Biochemist: The nanobody covers a surface of DNA polymerase III subunit beta, from Pseudomonadota, made of an acidic helix, the loop after it and neighboring strands.

The target sequence is: MLHGDKERELEIKAMLRRQLQKAGPMLLGHKVFLFGSRAMGDAGPRSDFDVGVFGGEPLPLRDYFAIEDMLDALPTLYKIDWVDFNRVSPEFREWAMKQIEFLYE

The starting nanobody is: EVQLVESGGGLVQAGGSLRLSCAASGSFSSDRTLRWYRQAPGKQRELVASINSYGIPLYVDSVKGRFTISRDNAENTLYLQMNSLKPEDTAVYYCWDYYSDYGRRAYWGQGTQVTVSS

Predicted starting complex, target first:
Amino acid sequence: MLHGDKERELEIKAMLRRQLQKAGPMLLGHKVFLFGSRAMGDAGPRSDFDVGVFGGEPLPLRDYFAIEDMLDALPTLYKIDWVDFNRVSPEFREWAMKQIEFLYE
Amino acid sequence: EVQLVESGGGLVQAGGSLRLSCAASGSFSSDRTLRWYRQAPGKQRELVASINSYGIPLYVDSVKGRFTISRDNAENTLYLQMNSLKPEDTAVYYCWDYYSDYGRRAYWGQGTQVTVSS
């Protein structure tokens, strides 16, 4: 990964962390993390930012979509995926959670 | 610029089925989340279903088990299969594509009318 690509990645992560702090009241009892290629270290410069949320229960759908809108409002051209790990298959969860980077706890 | 065109609406009796389609004039804006919304007369536009880039669908409780959202990236088309239709499903249905750039924009279709008679 080129030096400028790493700086850009760090900038996007900082944006994500700041936005998730604003969403804190909706995230009570949940953790948010980066998964996929960005977390596994095999991302290309244009790879998506895959963001997952997991807690004792699924987010209420109203909160899930409100947070999705907040993430989509970030001033970036990178695609940000938003996934509730309480609503995915056990196989997907097992694969994705092998390597994660926490963004909000 | 992307134009979204919904089709497949119509008049159907309660218990019937309809399949809505949404075609994009270009590509959908990346492989991002796509959504169906609906708006009944005198009510606010409400989310119905979404499908993300991993193909994971989400549904509001009122349609869960009756509606199925799907996408065909090769055909650049979003679908909503609506089964066991009820009069309260009567609304104009809109597809929605999120366009992420600085300034953040969303694309809406013109809508397709679904009318469910009792």
């Amino acid at each position: 990964m080129l030096h400028g690509d790493k700086e850009r990645e760090l900038e996007i992560k900082a944006m994500l962390r700041r936005q998730l702090q604003k969403a804190g009241p909706m995230l009570l009892g949940h953790k948010v993390f980066l998964f996929g290629s960005r977390a596994m270290g095999d991302a290309g410069p244009r790879s998506d930012f895959d963001v997952g949320v997991f807690g004792g229960e699924p987010l209420p759908l109203r909160d899930y979509f409100a947070i999705e809108d907040m993430l989509d409002a970030l001033p970036t051209l990178y695609k940000i995926d938003w996934v509730d790990f309480n609503r995915v298959s056990p196989e997907f969860r097992e694969w994705a959670m092998k390597q994660i980077e926490f963004l909000y706890e | 610029e992307v134009q979204l065109v919904e089709s497949g609406g119509g008049l159907v009796q309660a218990g019937g089925s309809l399949r809505l389609s949404c075609a994009a004039s270009g590509s959908f804006s990346s492989d991002r989340t796509l959504r169906w919304y609906r708006q009944a007369p005198g009510k606010q536009r409400e989310l119905v279903a979404s499908i993300n880039s991993y193909g994971i669908p989400l549904y509001v409780d009122s349609v869960k088990g009756r509606f199925t959202i799907s996408r065909d990236n090769a055909e650049n088309t979003l679908y909503l299969q609506m089964n066991s239709l009820k009069p309260e499903d009567t609304a104009v249905y809109y597809c929605w594509d999120y366009y992420s750039d600085y300034g953040r924009r969303a694309y809406w279709g013109q809508g397709t009318q679904v009318t469910v008679s009792s």

How do they fit together?

Structural biologist: Every structure and outcome here is computed, with none measured by experiment. Numbering runs sequentially along each chain, without an antibody scheme. The binder's CDR1 meets target E68 and D69 on the helix, CDR2 reaches from target F65 to the strands around D81, and CDR3 lies by target D72 and the following loop. Each step is compared with the parent sequence, the best design so far.

Biochemist: What does R104F do in CDR3?

Structural biologist: It is predicted to weaken binding greatly. Binder R104 rests against target D72 and A73 and hydrogen-bonds to the D72 backbone. Phenylalanine cannot donate that bond, but the variant has no reliable placement, so the cause is uncertain. The parent sequence stays.

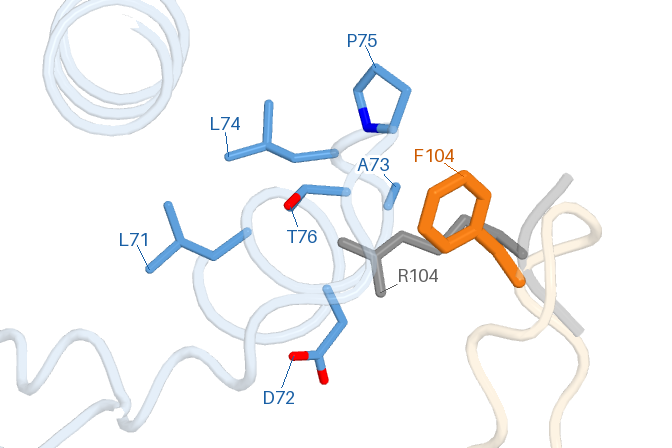
R104F beside target D72, A73 and P75, with the old side chain gray, the new one orange and target residues blue. These views use one predicted model apiece and draw its polar contacts as dashes; the text goes by what most predictions agree on, which may be fewer bonds.

Biochemist: And R32N, in CDR1?

Structural biologist: The mutation is computed to be about neutral and is not kept. Either side chain lies against target K79. Binder I56 gains contact with target V88, while binder R104 trades its contact with target A73 for a hydrogen bond to the Y78 backbone. These shifts may roughly balance.

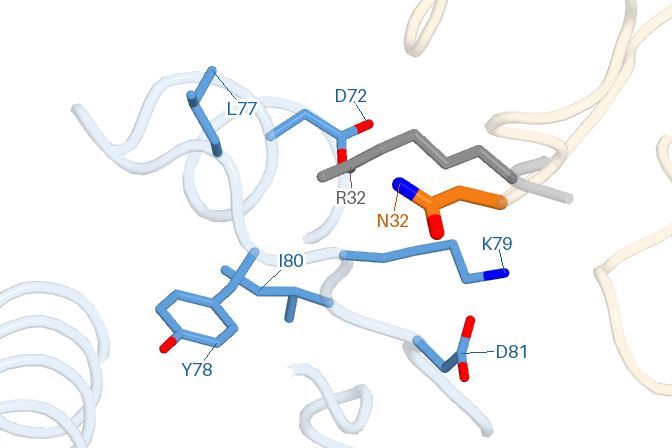
R32N with target D72, K79 and I80.

Biochemist: How does S100R fare in CDR3?

Structural biologist: It is predicted to strengthen binding greatly, and it enters the parent sequence. Serine hydrogen-bonds to the backbone of target T76. Arginine keeps that bond, adds others to the target backbone at L71, D72, L74 and Y78, and forms a salt bridge with D72. It also nestles against target D72, T76, L77 and I80. The end of a helix exposes carbonyl oxygens, which probably suit a long, positively charged donor.

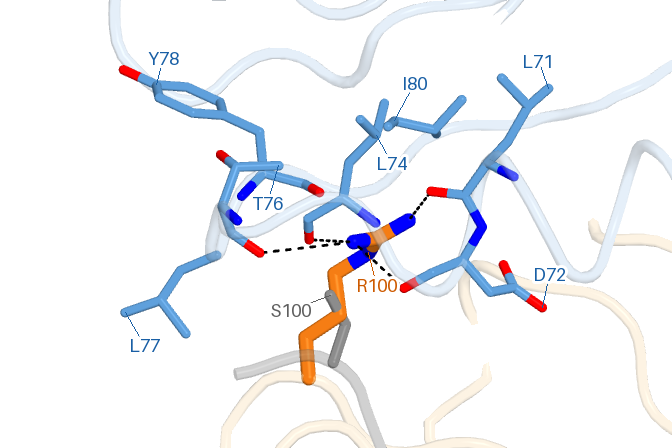
S100R among target L71, D72, L74, T76 and Y78.

Biochemist: What about S50M in CDR2?

Structural biologist: That is computed to be strongly unfavorable, so serine stays. Binder S50 sits against target F65, and with methionine no dependable bound arrangement emerges. There may be too little room for a longer side chain.

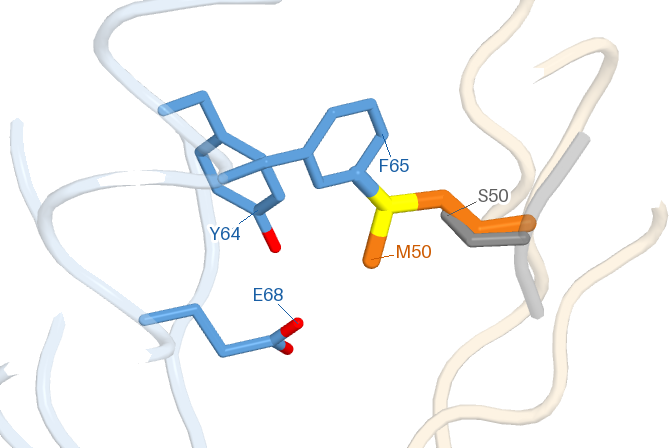
S50M near target Y64, F65 and E68.

Biochemist: What follows from Y98F in CDR3?

Structural biologist: This step is computed to be favorable, and F98 is carried forward. Removing the hydroxyl removes a hydrogen bond to the backbone of target D72, while the ring still leans on that residue. The ring seems to be the useful part, though the contacts do not explain the gain.

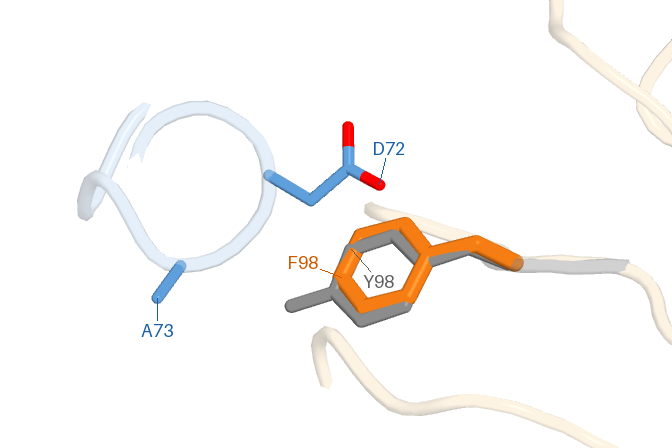
Y98F beside target D72 and A73.

Biochemist: Suppose R100S now restores the original serine?

Structural biologist: Binding is predicted to weaken sharply. Serine only grazes target T76 and L77, giving up the salt bridge to D72 and the network of backbone bonds. Binder R104 picks up bonds to the target backbone at D72 and T76, apparently too little to compensate. R100 remains.

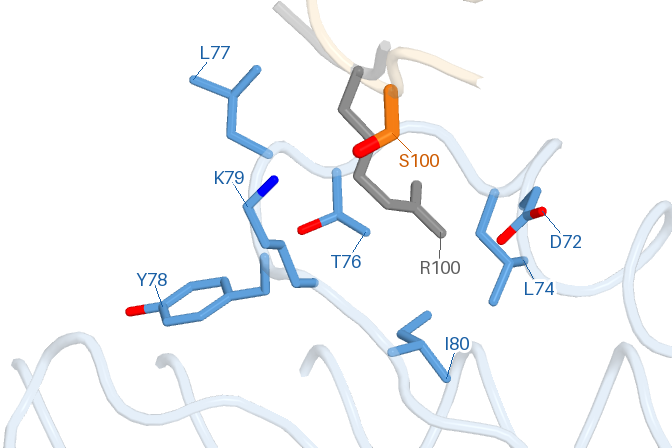
R100S with target D72, T76 and L77.

Biochemist: How does T33Y do in CDR1?

Structural biologist: It is computed to be highly unfavorable and is dropped. Threonine touches target E68 and hydrogen-bonds to it. Tyrosine still touches E68 but extends to bond with target D72, and the backbone of binder S30 gains a bond to target K79. Losing the E68 bond may be costly, or the ring may intrude where binder R100 already engages D72.

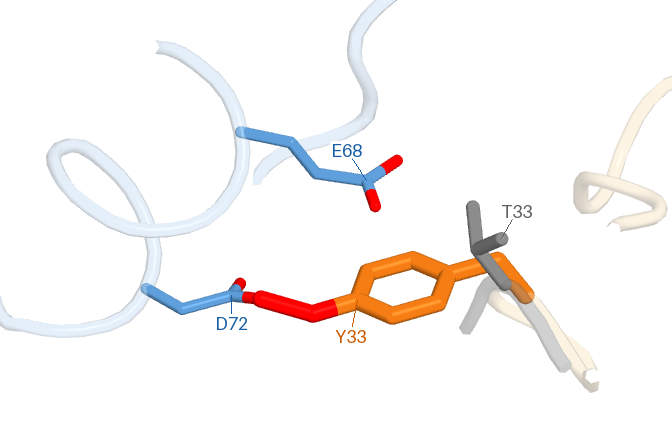
T33Y beside target E68 and D72.

Biochemist: What does methionine do in CDR3, with R100M?

Structural biologist: The mutation is predicted to weaken binding substantially, so the parent sequence stands. Methionine lies against target K79 and makes none of arginine's polar contacts. Binder R104 also loses its hold on target A73 and P75. Length without charge or hydrogen-bond donors appears insufficient.

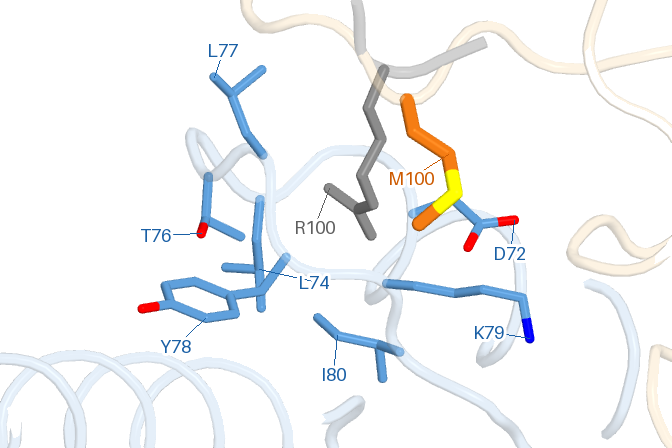
R100M near target D72, T76 and K79.

Biochemist: And L58W, in CDR2?

Structural biologist: Tryptophan is computed to be very unfavorable, and leucine is retained. Binder L58 fits against target Y64, F65 and R87, whereas the variant cannot be placed with confidence. A plausible reading is that this patch accepts a moderate hydrophobic side chain but cannot accommodate an indole.

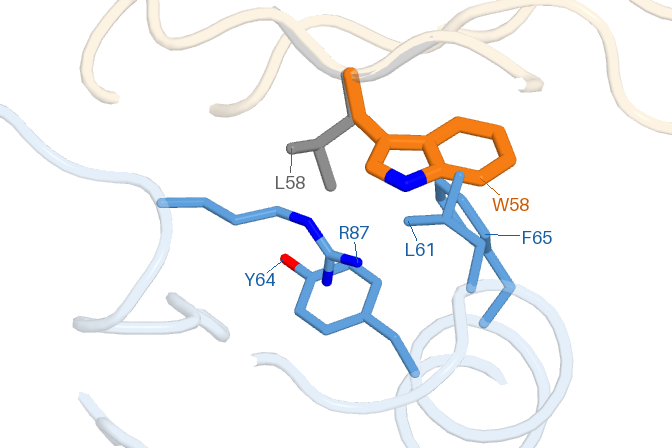
L58W laid onto the parent sequence's pose, with target L61, Y64, F65 and R87.

Biochemist: What happens with S50V in CDR2?

Structural biologist: It is predicted to weaken binding greatly and is set aside. Serine's fit against target F65 gives way to an uncertain complex. Valine is shorter than methionine but branches near the backbone, so even modest bulk, or loss of the hydroxyl, may be a problem.

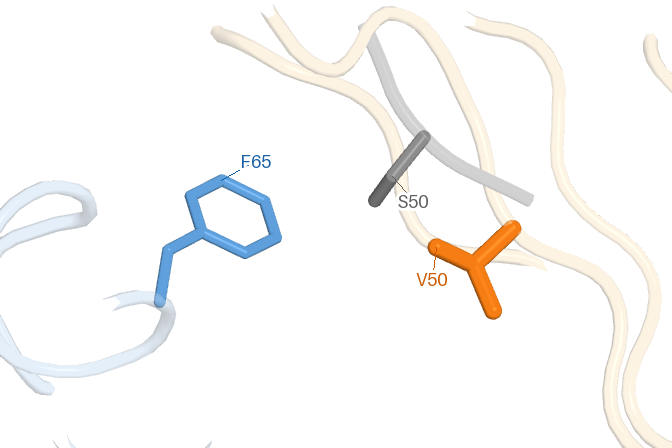
S50V beside target F65.

Biochemist: And histidine at that position, S50H?

Structural biologist: This too is computed to be strongly unfavorable. Histidine contacts target Y64 as well as F65 and hydrogen-bonds to E68, and binder S30 gains a backbone bond to target K79. However, binder T33 loses its contact and bond with E68, and binder R104 loses its bond to target A73. Taken with methionine and valine, this suggests a tight site where larger residues disturb their neighbors. Serine stays.

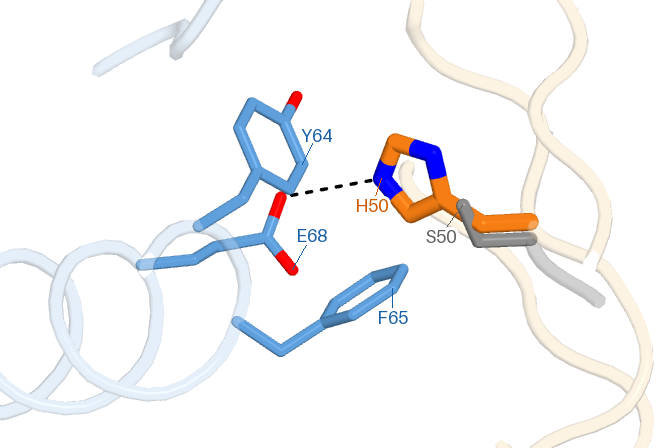
S50H with target Y64, F65 and E68.

Biochemist: What is the result of R100A in CDR3?

Structural biologist: Alanine is predicted to weaken binding markedly, so arginine is kept. The methyl group just brushes target T76 and cannot replace the salt bridge or the bonds along the loop. Binder R104 gains a bond to the backbone of target D72, while binder I56 loses contact with target V88. As with serine and methionine, the missing guanidinium group is the likely cause.

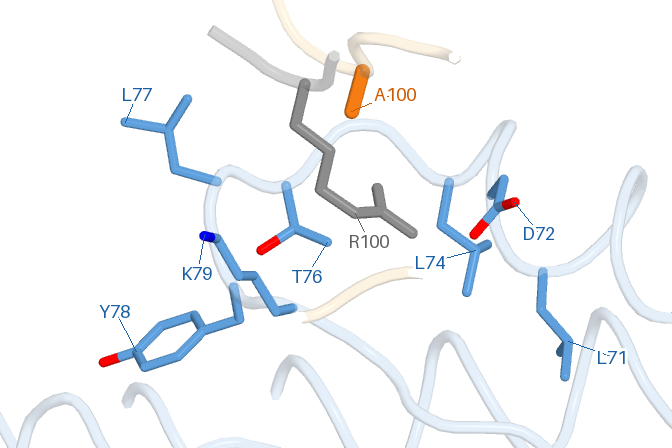
R100A among target L71, D72, L74 and T76.

Biochemist: How about Y54H in CDR2?

Structural biologist: That step is computed to be very unfavorable and is not adopted. Tyrosine spreads across target F35, D50, D81, V83 and F92, hydrogen-bonding to D50. Histidine bonds to both target D50 and D81, yet stays closely packed only with F35 and F92. The added polar contact apparently cannot replace the larger ring's coverage.

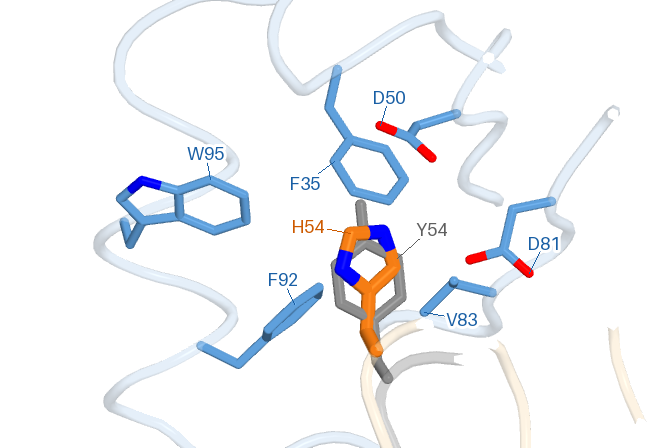
Y54H with target F35, D50, D81, V83 and F92.

Biochemist: What does W96K do at the base of CDR3?

Structural biologist: It is predicted to weaken binding severely, and tryptophan stays. Binder W96 only skims target D69 and D72, yet the lysine variant has no trustworthy pose, despite bringing a positive charge. Such light contacts do not explain the loss. Tryptophan may instead support the shape of the binder's own loops.

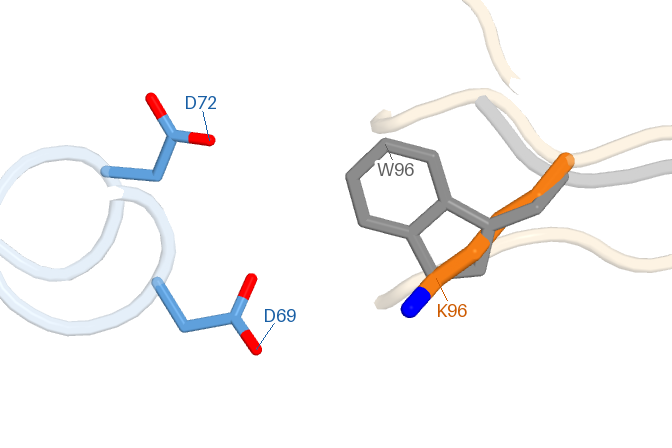
W96K near target D69 and D72.

Biochemist: And Y54L, back in CDR2?

Structural biologist: Leucine is computed to be highly unfavorable, leaving the parent sequence unchanged. It keeps contact with target F35 but loses D50, D81, V83 and F92, along with the hydrogen bond. Together with histidine, it suggests that this partly greasy, partly acidic site needs both a broad ring and a polar tip.

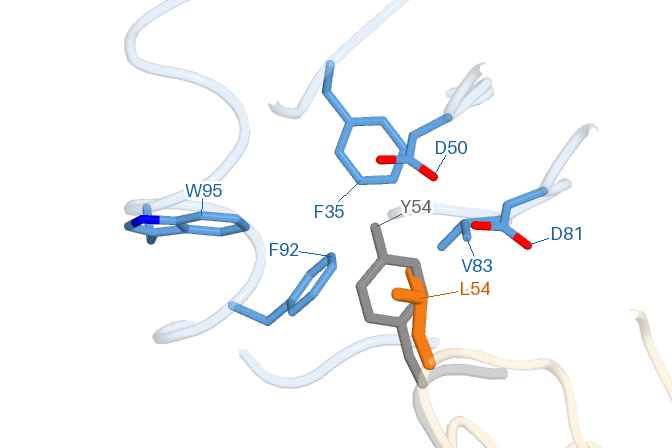
Y54L among target F35, D50, D81, V83 and F92.

Biochemist: How does R104N compare, in CDR3?

Structural biologist: Binding is predicted to stay about the same, and the mutation is not kept. In this parent sequence, R104 bonds to the target backbone at A73 and L74 and rests on L74 and P75. Asparagine makes only glancing contact with target D72, A73 and L74, so arginine's contacts seem dispensable here. The phenylalanine result could reflect its hydrophobic ring, or the absence of binder R100 at that step.

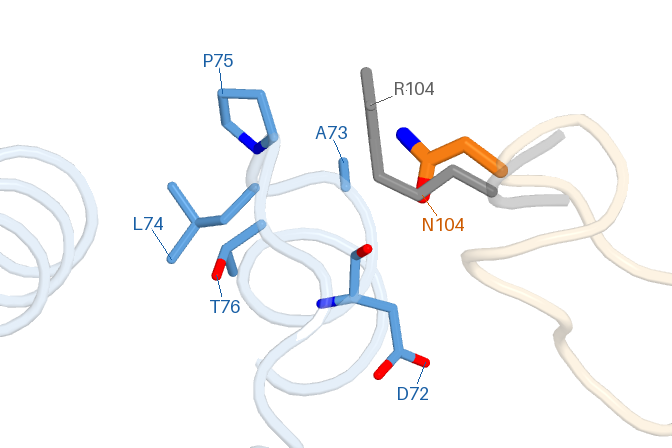
R104N beside target D72, A73, L74 and P75.

Biochemist: What comes of R35E in CDR1?

Structural biologist: It is predicted to weaken binding greatly, so R35 remains. Arginine forms salt bridges with target E68 and D69, while the glutamate variant finds no convincing position on the target. Repulsion between the new carboxylate and the acidic helix is the likely reason.

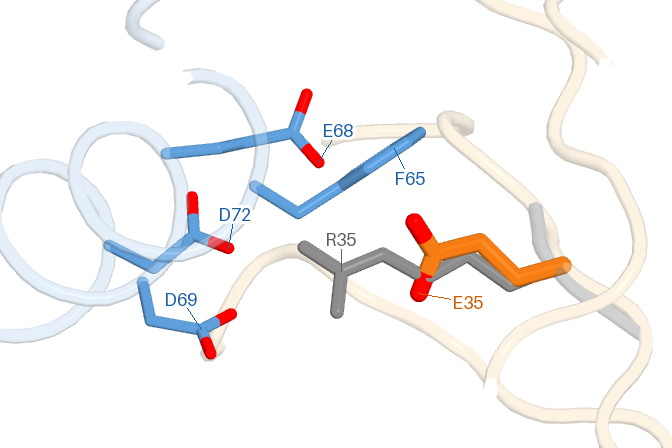
R35E laid onto the parent sequence's pose, with target F65, E68, D69 and D72.

Biochemist: What does R32N in CDR1 do in the current parent sequence?

Structural biologist: Here it is computed to be favorable, and it is carried forward. Binder R32 now has a salt bridge with target D72 and a bond to the I80 backbone, whereas asparagine merely grazes target K79. Losing those contacts does not explain a gain. Binder R100 also engages D72, so removing a nearby positive charge may ease competition, which would fit the neutral result when position 100 is serine.

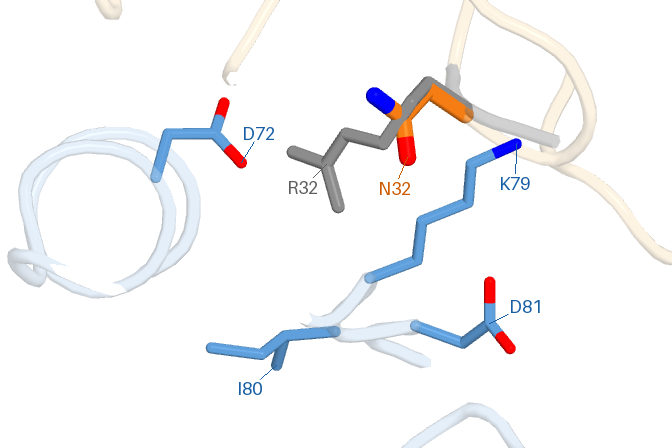
R32N with target D72, K79, I80 and D81.

Biochemist: Which design is best overall?

Structural biologist: The one carrying R32N, Y98F and S100R. Together they are predicted to strengthen binding greatly over the start, with a confidently modelled interface.

Its sequence is: EVQLVESGGGLVQAGGSLRLSCAASGSFSSDNTLRWYRQAPGKQRELVASINSYGIPLYVDSVKGRFTISRDNAENTLYLQMNSLKPEDTAVYYCWDFYRDYGRRAYWGQGTQVTVSS

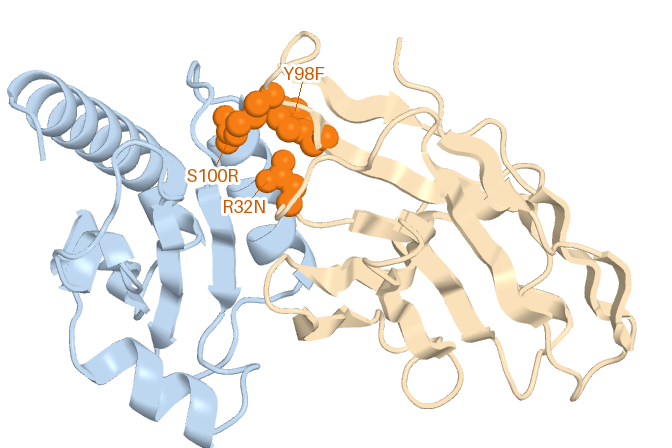
The whole final complex, with the target pale blue, the binder pale orange and the side chains from R32N, Y98F and S100R as orange spheres.

Biochemist: So what does this target want from a binder?

Structural biologist: The predictions favor precisely placed positive charge: binder R100 against target D72 and the surrounding backbone, and binder R35 against target E68 and D69. They favor tyrosine at binder position 54 for the mixed aromatic and acidic site. Along the helix, they favor compact binder residues, with T33 bonding to target E68, and S50 and L58 fitting against target F65. Binder position 98 does better with phenylalanine than tyrosine, 96 with tryptophan than lysine, and 32 with asparagine once R100 and F98 are present. Position 104 tolerates asparagine in that setting.

They disfavor added bulk at binder positions 33, 50 and 58, a smaller residue at 54, an acid at 35 and loss of arginine at 100, as well as phenylalanine at 104 in the starting design. A new hydrogen bond is a poor guide on its own, since it can come at the cost of good packing or a neighbor's contact.